Scientist: Which surface of the target, a DUF934 domain-containing protein from Hyphomicrobiales, does this helical minibinder cover?

Target: MPILKKGAWTSDEWISVDDDTELPAKGDLLVSLTRYQENTEALTARAGKLGVRLEASEAPEAIADVVGSFDLITIDFPAFKDGRGYSYARLLRERFGYTGELRAVGNVLRDQLSLMWRCGFDAFHVNQSITPEVFAESIGELTLVYQPTGVTKDTIMNARLK

Starting binder: SEERERFLEILEKAKEEPLAFFIQNPDGFDEFMDLGERLVEKGELSEEDYYEIFDIIMSNEPEALEEKIEEIIEKKNQ

Computed backbone of the complex, before any changes:
């Protein structure tokens, strides 16, 4: 499923490793918080990038001192309503200094995107009904790099996506 | 505290259409988050209440927000 990152569709090259699956020898791995905590040495010793999944019940304080170890942190938004993930993103960015990819996954709704971006999310696991153009409109034009040539409403959005 | 009063004032302004209000007032959303985090640190707002308020805003539930504001005010008076 594609990832909307910085206003553009991006292929997801991360290997999501279930807790019961043997760690692959190669690739950029996305593991659960529990798997990371139980296998820290093995995961840290690997070549390749490391990512961690946070469930709504898994507060980011658990990784506060090691956020620099992760090139990806995902926060799951469950089907039922749960407000913790927004606060988690804010803590990771503002308190713990995380600068890597922060991805919202699960129950991510179009109307929420601009505020989720302000919470600190910069990647979204969305269905195809949320296009790069819709995303760019949702977060406004705060980060739009001014491009003086060929600019229209659609062009402005495409320029932001690049 | 003054921060608590400002936090509640922001919520009162948002209560009829919380999601739209904050989308149209991004500085207000930033202030809501800053104040909420500080109030939790100071013990003037529980984490559970803050998380619930955040969800109510993001789910655009004006009736739930109004009820939650009243609940928080009543906790101060106890």
């Amino acid at each position: 499923m594609p990832i909307l990152k910085k206003g553009a569709w991006t292929s997801d090259e991360w290997i999501s490793v279930d807790d019961d699956t043997e760690l692959p020898a190669k690739g950029d791995l996305l593991v659960s918080l529990t798997r990371y905590q139980e296998n820290t040495e093995a995961l840290t010793a690997r070549a390749g990038k490391l990512g961690v999944r946070l469930e709504a019940s898994e507060a980011p304080e658990a990784i506060a001192d090691v956020v620099g170890s992760f090139d990806l942190i995902t926060i799951d938004f469950p089907a039922f309503k749960d407000g913790r993930g927004y606060s988690y993103a804010r803590l990771l960015r503002e308190r713990f200094g995380y600068t890597g990819e922060l991805r919202a996954v699960g129950n991510v709704l179009r109307d929420q995107l601009s505020l989720m971006w302000r919470c600190g999310f910069d990647a979204f696991h969305v269905n195809q009904s949320i296009t790069p153009e819709v995303f760019a409109e949702s977060i406004g034009e705060l980060t739009l790099v001014y491009q003086p040539t060929g600019v229209t409403k659609d062009t402005i959005m495409n320029a932001r996506l690049k | 505290s003054e921060e608590r009063e400002r936090f509640l004032e922001i919520l009162e302004k948002a209560k009829e259409e919380p999601l739209a209000f904050f989308i149209q007032n991004p500085d207000g959303f930033d202030e809501f988050m800053d104040l909420g985090e500080r109030l939790v640190e100071k013990g003037e707002l529980s984490e559970e209440d803050y998380y619930e308020i955040f969800d109510i805003i993001m789910s655009n539930e004006p009736e739930a927000l109004e009820e939650k504001i009243e609940e928080i005010i009543e906790k101060k008076n106890q």

Colleague: A mostly helical patch, with hydrophobic Tyr86 and Leu115 among charged Lys81, Arg90, Arg95 and Arg118. Residues we number below 80 are the binder's; the rest are the target's. All structures and binding outcomes here are computed, not measured.

Scientist: The first round is F22L+I23H+Y51L+M58N. Phe22 and Ile23 touch Leu115, Tyr51 meets Arg84 and Ser87, and Met58 contacts Tyr86, Gln112 and Leu115. Would it outcompete the starting baseline?

Colleague: No, it would plausibly lose badly, with no reliable pose. Shrinking or polarizing so many hydrophobic contacts may be responsible.

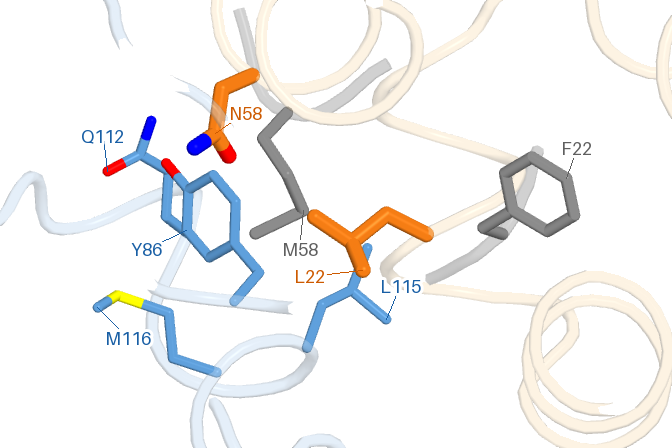
M58N and F22L overlaid on the earlier pose near Tyr86 and Leu115, with old side chains gray, new ones orange and target residues blue. These views use one predicted model apiece and draw its polar contacts as dashes; the description keeps to bonds found in a majority of the models.

Scientist: F54I+M58V changes helix 4, where Phe54 touches Tyr86 and Cys119, alongside Met58. A stronger or weaker candidate?

Colleague: Stronger, by prediction, so it becomes the baseline. Ile54 meets Gly83 and Tyr86; Val58 meets Lys81 and Tyr86, keeping the backbone hydrogen bond to Gln112. Compact branched side chains may seat the binder better, as Ile23 now reaches Ser114 and Met33 reaches Tyr86.

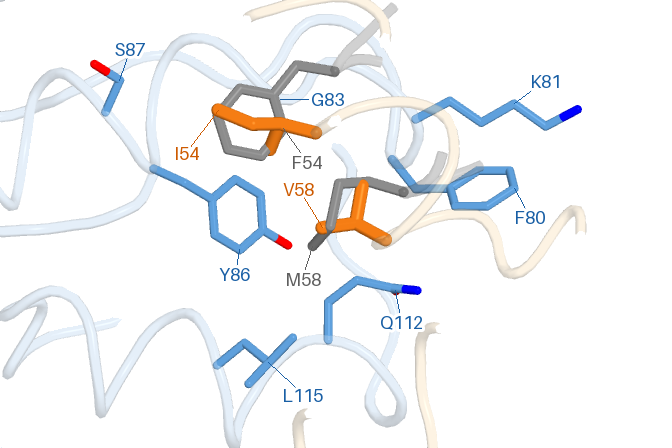
M58V and F54I near Lys81, Gly83 and Tyr86.

Scientist: Take P26Q+Y51D+I54L+D55K. Pro26 touches Arg118 and Leu142, Tyr51 and Ile54 sit as described, and Asp55 hydrogen-bonds to Gly83's backbone. Tighter or looser?

Colleague: Much looser, as modelled. Gln26 loses Leu142, Asp51 loses Ser87, Leu54 loses Tyr86, and Lys55 lies against Lys81. Thinner packing and neighboring positive charges could both hurt.

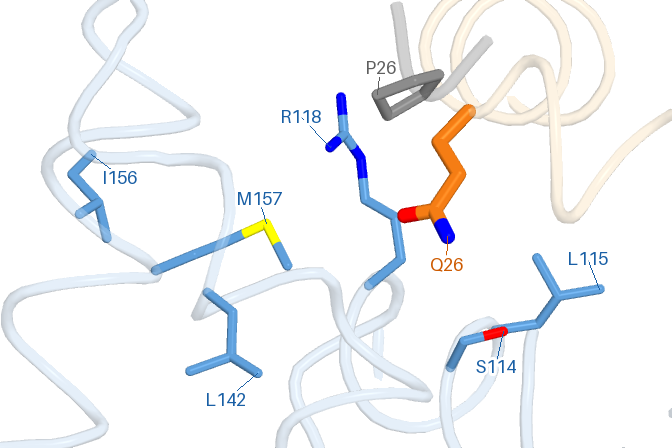
P26Q near Arg118 and Leu142.

Scientist: In F22H+Q24M+P26F+D34Y, Phe22 and Pro26 change again, Gln24 grazes Leu142, and Asp34 pairs with Arg90. Does it bind less well?

Colleague: Yes, far less well in prediction, without a dependable pose. A more polar ring beside Leu115 and a forfeited salt bridge are possible causes.

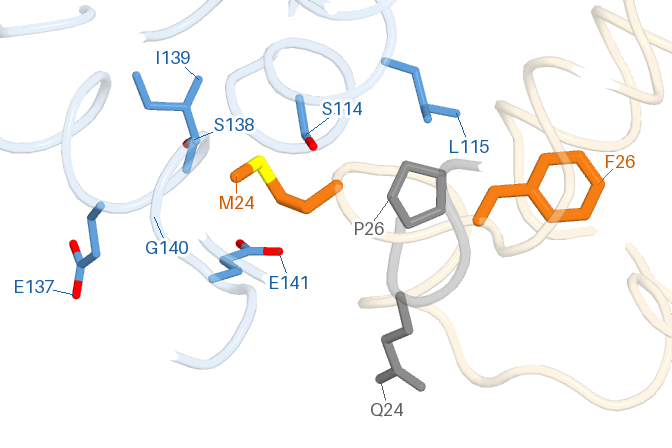
Q24M and P26F overlaid on the earlier pose near Ser114, Leu115 and Glu141.

Scientist: Consider I23L+E37M+E41F+E61Y. Ile23 touches Ser114, Leu115 and Glu141; the glutamates pair with Arg90, Arg95 and Lys81, respectively. How does it rank?

Colleague: The baseline is predicted to bind far more strongly. Leu23 keeps only Leu115, Met37 rests against Arg90 and Leu91, and neither aromatic finds a steady partner. Removing several acids facing this basic surface probably costs.

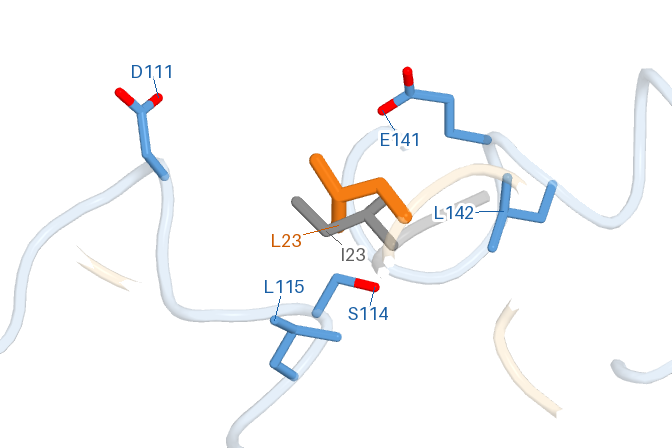
I23L near Ser114, Leu115 and Glu141.

Scientist: Would I23T+Y51F, altering the contacts with Leu115 and with Arg84 and Ser87, outcompete the baseline?

Colleague: Plausibly not; they look evenly matched. Thr23 only brushes Ser114 and Leu115, while Phe51 retains both partners, suggesting the tyrosine hydroxyl is dispensable.

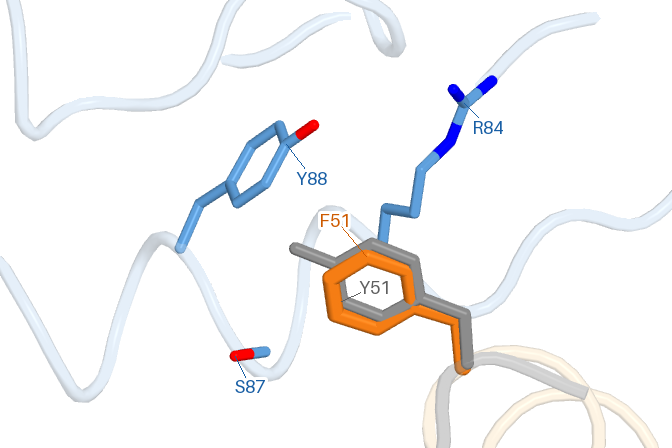
Y51F near Arg84, Ser87 and Tyr88.

Scientist: E41D+Y50M shortens Arg95's partner and replaces Tyr50, which skims Ser87. Stronger or weaker?

Colleague: Neither; predicted binding is equivalent. Asp41 still pairs with Arg95, so either acid apparently serves. Met50 makes no lasting contact.

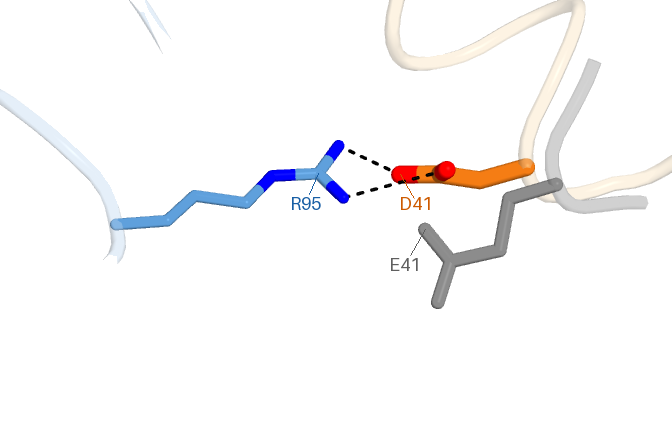
E41D beside Arg95.

Scientist: F22I+E37Q+Y51W+I54V changes residues facing Leu115, Arg90, Ser87 and Tyr86, respectively. Tighter or looser?

Colleague: Far looser, by prediction, with no trustworthy pose. Tryptophan might crowd its site while the smaller hydrophobes leave gaps, but no swap is isolated.

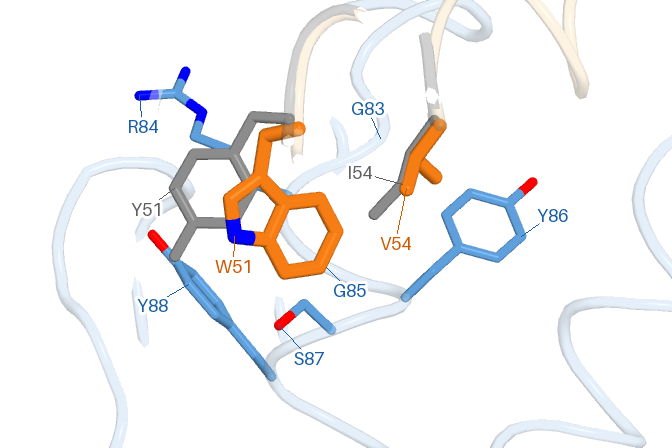
Y51W and I54V overlaid on the earlier pose near Arg84, Tyr86 and Ser87.

Scientist: Before D27T+F29Y, in helix 3, Asp27 pairs with Arg118, and Phe29 nestles against Leu115, Arg118 and Cys119. Does the variant bind less well?

Colleague: Yes, it is expected to be far worse, and its placement is uncertain. It drops a charge and may bury a hydroxyl in a largely nonpolar spot.

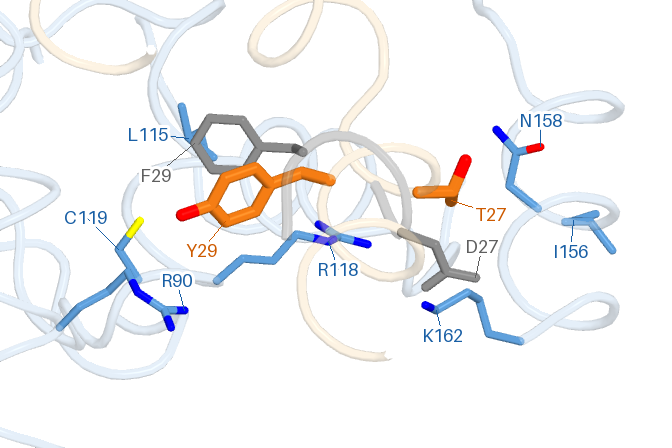
F29Y and D27T near Leu115, Arg118 and Cys119.

Scientist: L19F+D27E+F29I+M33L revisits both positions, plus Leu19, against Asp111 and Leu115, and Met33, against Tyr86 and Arg90. Which ranks higher?

Colleague: The baseline, by a wide predicted margin; the variant finds no convincing pose. Charge and hydrophobicity are preserved, so shape may matter, perhaps at position 29.

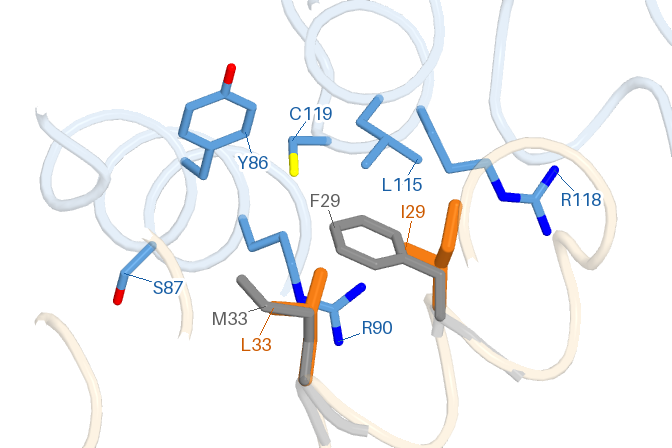
M33L and F29I overlaid on the earlier pose near Tyr86, Arg90 and Leu115.

Scientist: F22P+D27K+E37R+E61Q replaces the ring on Leu115 and acids paired with Arg118, Arg90 and Lys81. Would it outcompete the baseline?

Colleague: No, it would plausibly lose heavily, and no pose is credible. Proline may disrupt helix 2, and the new positive charges would face arginines.

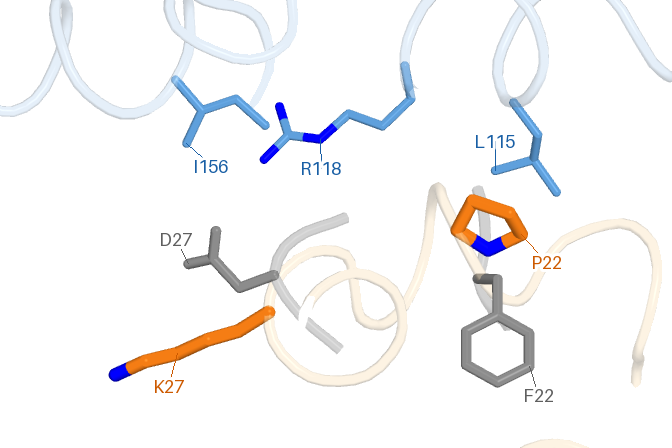
F22P and D27K overlaid on the earlier pose near Leu115 and Arg118.

Scientist: P26R+F29Y changes two residues touching Arg118. Stronger or weaker?

Colleague: Much weaker, the prediction suggests, again without a settled pose. Arg26 could repel Arg118, though Tyr29 recurring in a poor variant makes it a suspect too.

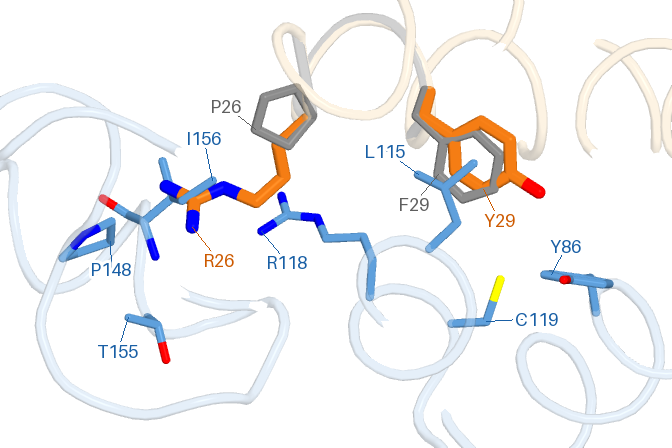
P26R and F29Y overlaid on the earlier pose near Leu115, Arg118 and Cys119.

Scientist: Take D30S+M33L+D55S+V58I. Asp30 pairs with Arg90 and Arg118, Met33 and Val58 touch Tyr86, and Asp55 bonds to Gly83 near like-charged Asp82. Tighter or looser?

Colleague: Neither; modelled affinity roughly matches. Ser30 hydrogen-bonds to Arg118 and Ser55 to Lys81's backbone. Leu33 keeps Arg90, and Ile58 preserves valine's contacts. Hydrogen bonds and relieved repulsion may offset the lost salt bridges.

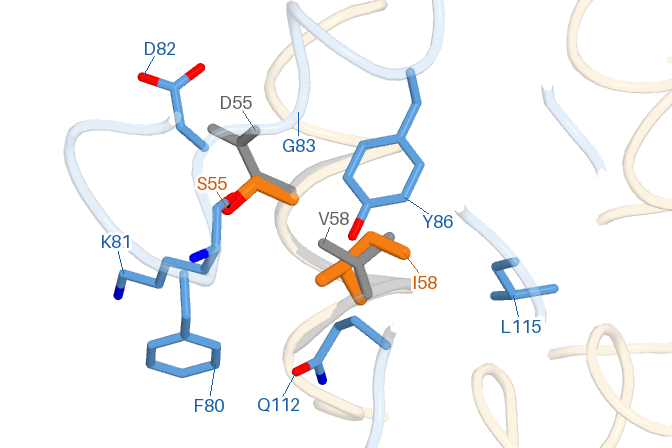
V58I and D55S near Lys81, Asp82 and Tyr86.

Scientist: E41T+E61Q removes the acids paired with Arg95 and Lys81. Does it bind less well?

Colleague: No, about as well in prediction. Thr41 loses contact, while Gln61 hydrogen-bonds to Lys81. These salt bridges seem expendable.

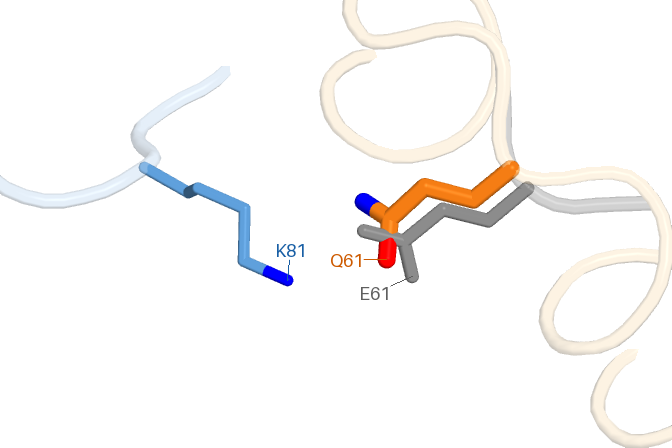
E61Q beside Lys81.

Scientist: How does L19A+D55Y rank, replacing the leucine on Asp111 and Leu115 and the aspartate bonded to Gly83?

Colleague: Predicted binding looks equivalent. Ala19 loses contact and Phe22 leaves Leu115, but Tyr55 lies along Lys81 and Asp82 and Val58 reaches Leu115, possibly compensating.

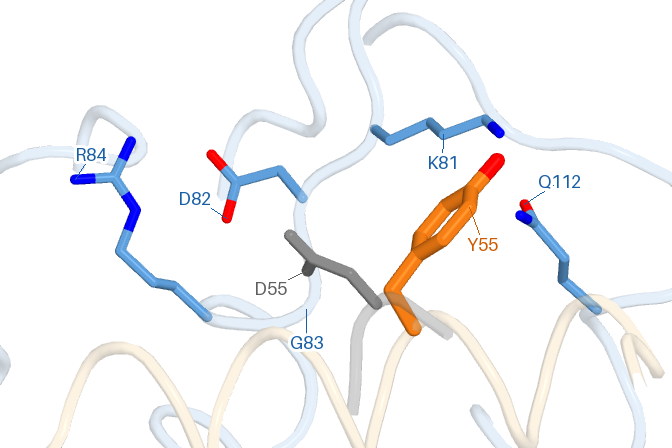
D55Y near Lys81, Asp82 and Gly83.

Scientist: Would L19F+D55H, at those same sites, outcompete the baseline?

Colleague: No, it would plausibly fall far behind. Phe19 keeps leucine's partners and His55 bonds to Lys81's backbone. Phe22 leaves Leu115, but that also happens in the previous round, so the contacts don't clearly explain this.

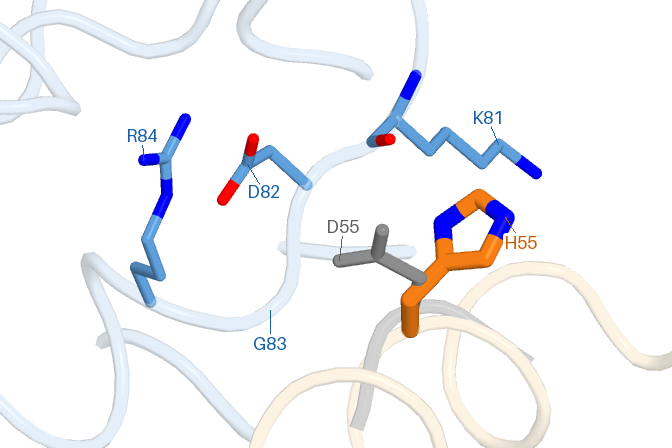
D55H near Lys81, Asp82 and Gly83.

Scientist: P26G+D27E+E41D+Y51F changes the proline and aspartate at Arg118, the glutamate at Arg95, and the tyrosine at Arg84 and Ser87. Stronger or weaker?

Colleague: Stronger, as predicted, making it the new baseline. Gly26 hydrogen-bonds to Arg118 through its backbone, Glu27 just grazes that arginine, and Asp41 and Phe51 keep their partners. Those two appear earlier in neutral rounds, so the new backbone bond may be what helps, though that is unproven.

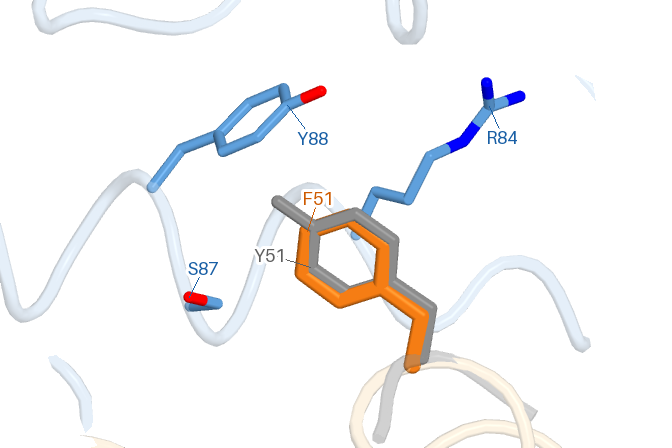
Y51F near Arg84, Ser87 and Tyr88.

Scientist: Which design is best overall?

Colleague: That one, carrying P26G+D27E+E41D+Y51F+F54I+M58V. It is predicted to bind far better than the start, with a confidently modelled interface.

Final binder: SEERERFLEILEKAKEEPLAFFIQNGEGFDEFMDLGERLVDKGELSEEDYFEIIDIIVSNEPEALEEKIEEIIEKKNQ

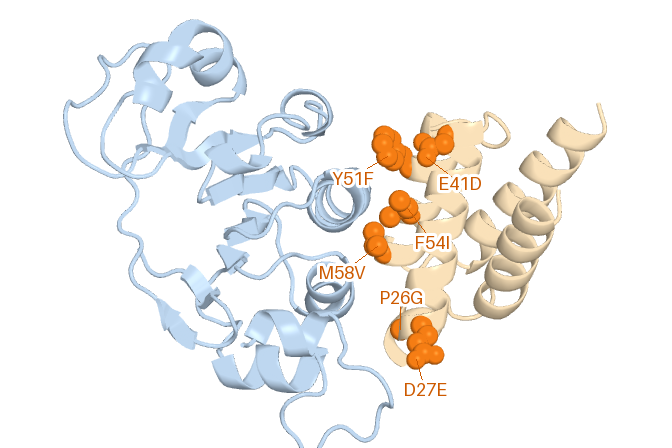
The final complex, with the target pale blue, the binder pale orange and side chains differing from the start as orange spheres.

Scientist: So what does this target want?

Colleague: The predictions favor phenylalanines at 22 and 29 against Leu115; every replacement fares badly, though always alongside other swaps. They favor compact branched hydrophobes at 54 and 58 against Tyr86, and phenylalanine or tyrosine at 51 over Arg84 and Ser87. Around these, Gly26 and acids at 30, 34 and 37 engage Arg118 and Arg90, while positions 41 and 61 tolerate neutral polar residues. The predictions argue against positive charges facing the target's arginines or Lys81, removing many acids in favor of hydrophobes, and possibly extra bulk at 19.